The binder covers a broad, mostly β-strand surface of a Dabb family protein from Bacteroidota, along with neighbouring helices, loops and the C-terminal tail. It is a 76-residue minibinder whose fourth strand pairs with two target strands, while its other strands and its helix make contacts around them. All structures and binding outcomes here come from computation, and none is measured.

Target sequence: MIEGLNTLNAIPQVKKLLIGKPASTEKRDVVDNSFHVSELMYFDSVKDQDDYQVHPVHKAFVDKYSQLWERVVVYDMIVEATV

Starting binder and first lead: GKLLSVTPIYPDDDDDDDEGDNILTFTFTDKDGNERQNSMEQPITRKEAEQHVKEFEEAAKKGLQVRLVSFYLKKQ

Candidate 1 carries L4→E + E35→I + A59→S + G63→A and is predicted to bind more weakly than the current lead. Binder positions 4, 35 and 63 only graze the target before and after. In the helix, S59 keeps the alanine's contacts with target Y42 and V79. A hydroxyl may suit these nonpolar neighbours less well, but the contacts offer no clear explanation.

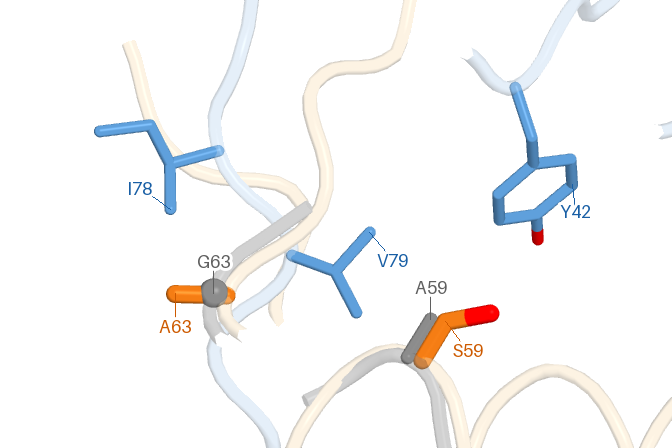
A59→S and G63→A near target Y42, I78 and V79, with old side chains gray, new ones orange and target residues blue. Each close-up shows one of several predicted models, with close polar atoms joined by dashes; a bond that most other predictions lack is treated as absent in the text.

Under L4→I + R67→Y + K74→Y, predicted affinity holds roughly steady, and the starting design stays. On strand 4, Y67 gives up the arginine's salt bridge to target D76 but adds packing against target F43 and Y52, possibly an even trade. Binder I4 reaches target T82, while Y74 loses a hydrogen bond to the backbone of target Q67.

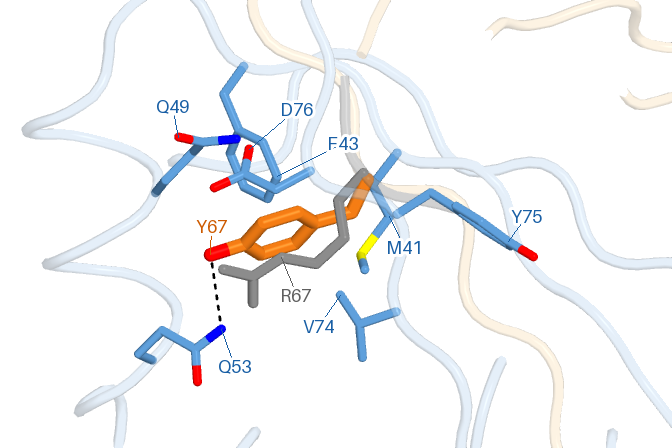
R67→Y among target M41, F43, Q49, Q53 and D76.

Binding after E41→L + E55→D + L64→M + Q65→H is computed to be about the same, so the lead is unchanged. Binder D55 preserves the salt bridge to target K16, and loop residue M64 adds contact with target F43. Meanwhile, H65 exchanges packing against target F43 and V46 for I78, and binder L41 slips off target A23.

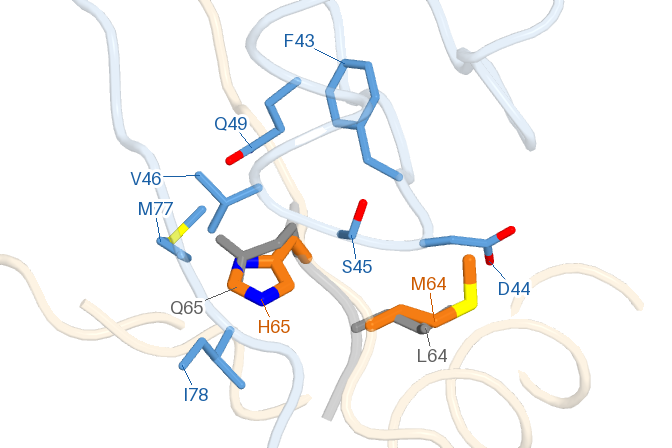
Q65→H and L64→M beside target F43, D44, S45 and I78.

Checked in silico, H52→N + Q65→R + K74→Y looks like an upgrade and becomes the current lead. At the start of strand 4, the longer R65 reaches target Q49 and hydrogen-bonds to it. Helix residue N52 forms a hydrogen bond to target K16, and binder Y74 keeps the lysine's packing against target L68, W69 and E70. The new polar bonds plausibly help, although no mutation is tested alone.

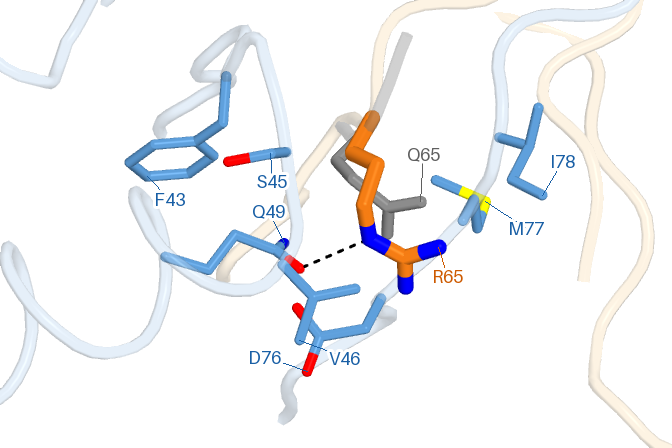
Q65→R near target F43, S45, V46 and Q49.

With S39→Y + V69→E + Y74→V, the binder is predicted to grip the target less well. On strand 4, V69 rests against target E39 and V74; glutamate there brings two negative charges together. That repulsion is a likely cost, apparently not repaid by a new hydrogen bond from binder Y39 to target R28.

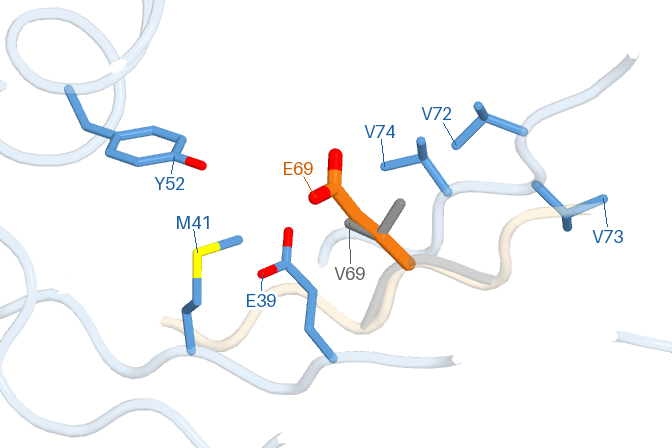
V69→E beside target E39, M41 and V74.

If L3→I + T29→F + L64→M is engineered into the lead, the target is expected to find it a looser partner. Binder position 3 loses its backbone hydrogen bonds to target I78 and E80, and binder F29 finds no lasting contact. M64 broadens its packing and appeared earlier in a neutral candidate, so the loosened first strand is the likelier cause.

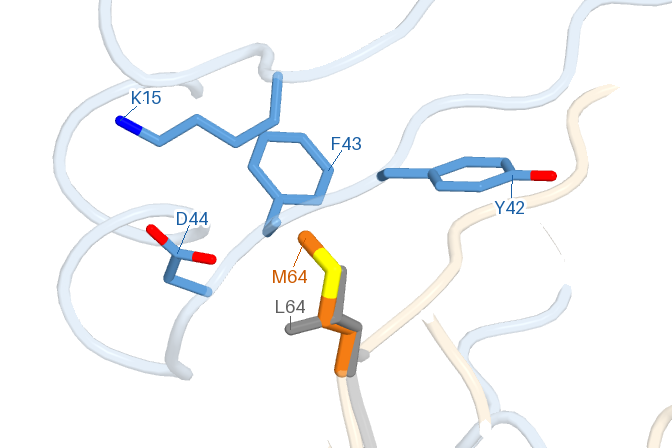
L64→M among target K15, Y42, F43 and D44.

Candidate 7, A60→V + L64→I + L68→F, binds more weakly than the current lead in the model. Binder I64 loses the backbone hydrogen bond to target V79, although V60 now packs against that residue. The larger F68 adds contacts with target S38 and E39, while binder N38 loses its hold on target F35 and S38, which may reflect crowding.

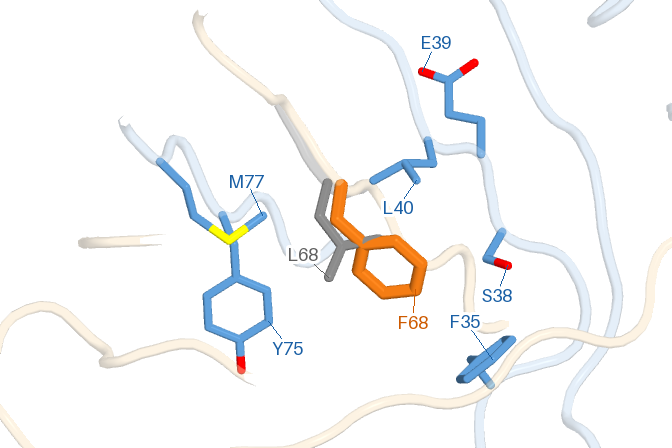
L68→F near target S38, E39, L40 and Y75.

Under G1→V + A60→I + L64→V + F71→Y, predicted affinity falls sharply. Binder F71 occupies a largely hydrophobic pocket that includes target M1, L5, V37, F61 and W69. Tyrosine keeps these contacts and hydrogen-bonds to target E39, but burying its hydroxyl may be costly. Backbone bonds also disappear between binder position 64 and target V79, and between binder L3 and target E80, so the cause may be shared.

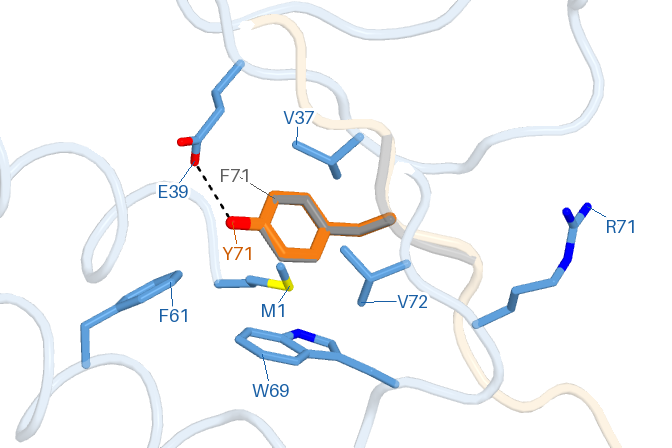
F71→Y among target M1, V37, E39, F61 and W69.

Binding after M40→F + S70→I + Y74→K is predicted to be weaker. On strand 3, F40 shifts from target S38, E39 and L40 toward L18 and I19. Binder I70 lacks the hydroxyl that bonded to target S38, while binder K74 restores its original contacts. The losses around target S38 are a plausible explanation.

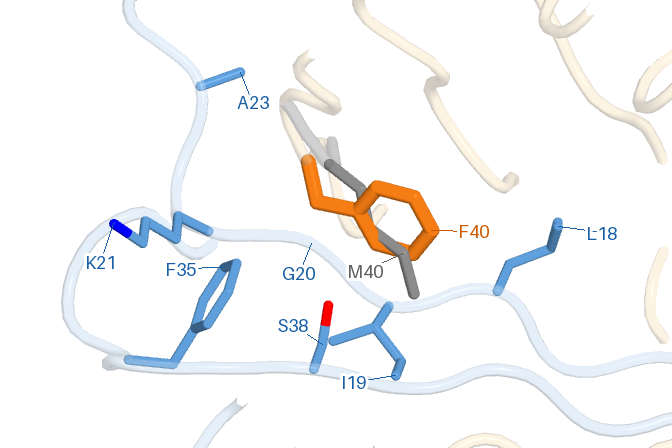
M40→F beside target L18, I19, G20 and S38.

Checked computationally, N38→L + E41→L + Q42→M + L64→M looks like an improvement and becomes the current lead. On strand 3, L38 packs against target F35 and S38, and binder M42 against target L18, each giving up a hydrogen bond. L41 keeps the glutamate's contacts. M64 adds target K15 and F43 while retaining the backbone bond to target V79. Nonpolar packing seems to outweigh the lost bonds, though the credit belongs to the set.

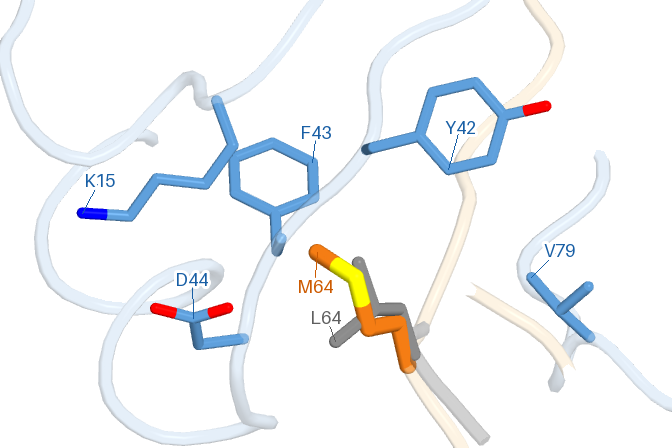
L64→M with target K15, F43, D44 and V79.

With K2→E + F28→I + R67→S + L68→M, the modelled grip is far worse. The charge reversal at binder position 2 removes a salt bridge to target E80, and strand 1 loses its backbone bonds to target I78 and E80. The short S67 hydrogen-bonds to target D76 but forfeits the arginine's salt bridge and packing. Binder M68 also packs less widely, so several anchors appear to weaken together.

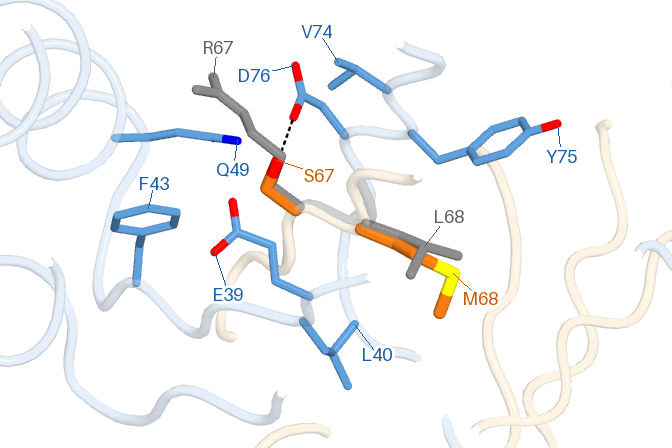
R67→S and L68→M near target L40, V74, Y75 and D76.

If L4→K + M64→I + Y72→F + Y74→K is built in, the binder is predicted to be a looser partner. Without its hydroxyl, binder position 72 cannot hydrogen-bond to target D32. I64 keeps its backbone bond but loses target K15 and F43, and binder K4 only brushes target T82. Any of these losses could contribute.

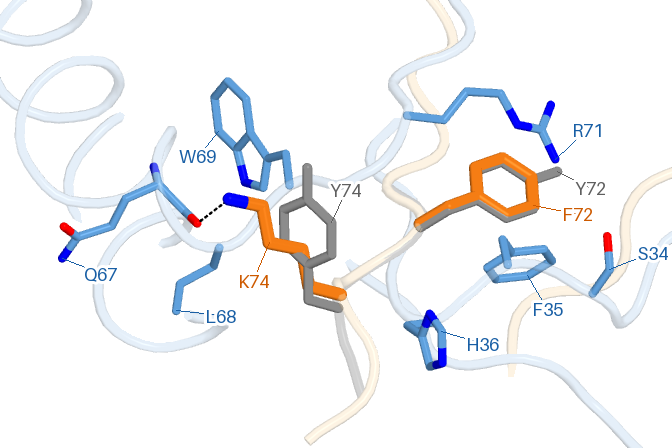
Y72→F and Y74→K beside target S34, F35, Q67, L68 and W69.

Candidate 13, G1→E + E55→Y + A59→W + V69→A, is computed to bind much more weakly than the current lead. In the helix, Y55 loses the salt bridge to target K16, and the bulky W59 contacts that lysine instead of target V79. Binder A69 no longer reaches target V74. Lost charge pairing and thinner central packing probably add up.

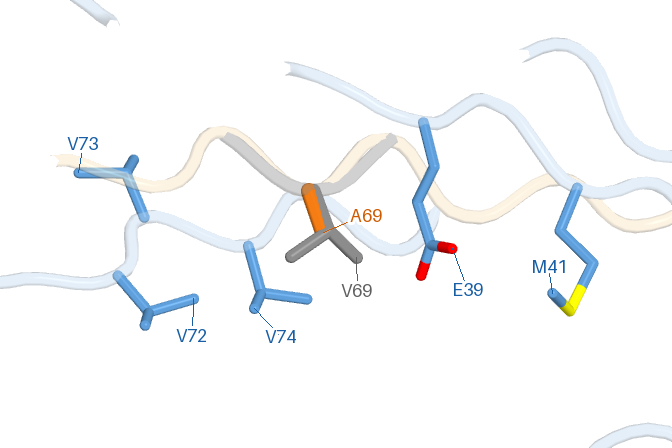
V69→A near target E39, M41 and V74.

Under L4→K + M42→G + R65→I + Y72→F, predicted affinity goes down. Binder G42 has no side chain to lay against target L18, and binder I65 loses the hydrogen bond to target Q49. As in candidate 12, K4 and F72 give up packing with target T82 and the bond to target D32, so their effects remain unseparated.

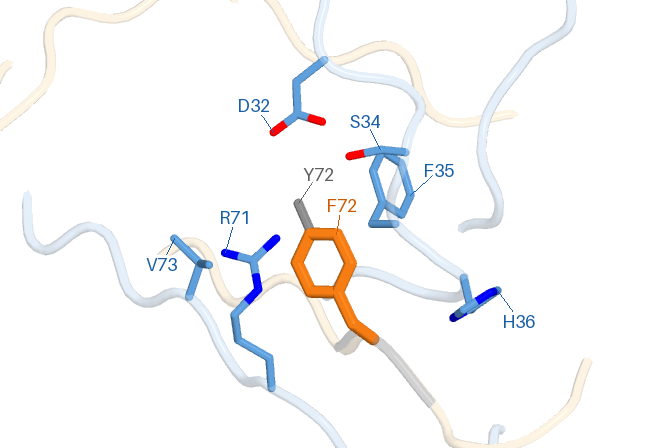
Y72→F among target D32, S34, F35, R71 and V73.

Binding after R65→L + V69→P + Y74→R is weaker in the model. L65 still touches target Q49, but its side chain cannot hydrogen-bond. P69 loses target V74, and proline, lacking an amide hydrogen, generally fits strands poorly. Binder R74 gives up the tyrosine's packing against target L68 and W69, another possible cost.

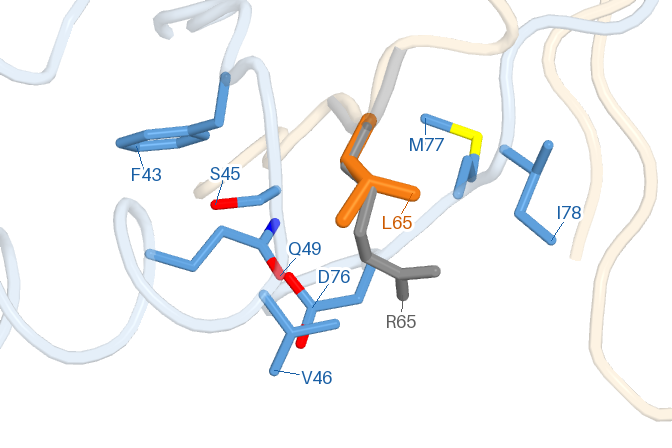
R65→L beside target S45, V46, Q49 and I78.

Checked in silico, L4→Y + L24→I + F28→I + E55→Q looks like a large downgrade. Y4 forms backbone bonds with target D76 and I78, while binder G1 and K2 lose their links to target I78 and E80, suggesting that strand 1 slides out of register. Q55 reduces the salt bridge with target K16 to a hydrogen bond. Binder positions 24 and 28 keep the same neighbours.

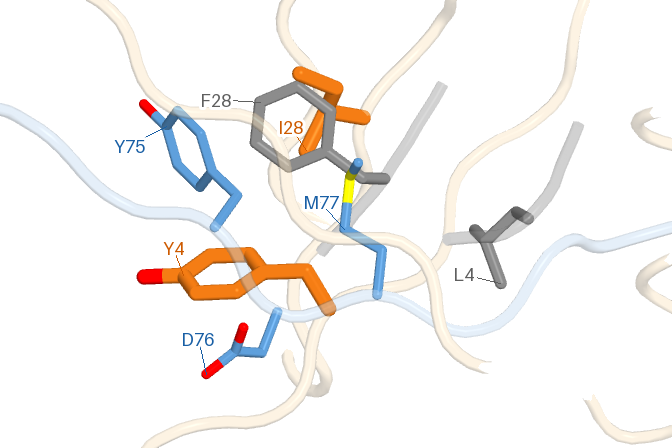
L4→Y and F28→I near target Y75, D76 and M77, with the old binder laid onto the new pose.

The best design is candidate 10, which combines H52→N + Q65→R + K74→Y with N38→L + E41→L + Q42→M + L64→M. It is predicted to bind far better than the starting design, through a confidently modelled interface.

Final binder: GKLLSVTPIYPDDDDDDDEGDNILTFTFTDKDGNERQLSMLMPITRKEAEQNVKEFEEAAKKGMRVRLVSFYLYKQ

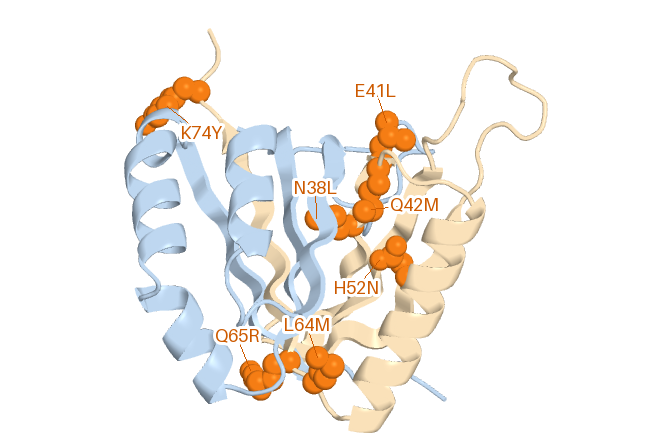
The final complex, with the target pale blue, the binder pale orange and side chains that differ from the start as orange spheres.

The predictions favor a binder whose strand 4 pairs with the target along both edges and whose strand 1 stays in register with target I78 and E80. Because mutations come in groups, preferences at single positions are inferences. On strand 4, the favored pattern is hydrophobic V66, L68 and V69, phenylalanine in the pocket at 71, and hydroxyls at 70 and 72 for target S38 and D32. Binder position 65 suits an arginine that reaches target Q49, and position 67 a large side chain, either arginine or tyrosine.

Around this core, the predictions favor nonpolar binder residues at 38, 41 and 42, asparagine at 52, methionine at 64 and tyrosine at 74. They also favor a positive charge at position 2 facing target E80 and a negative one at 55 facing target K16. They argue against β-branched residues at 64, against glutamate, alanine or proline at 69, and against changes that unpair or shift the first strand.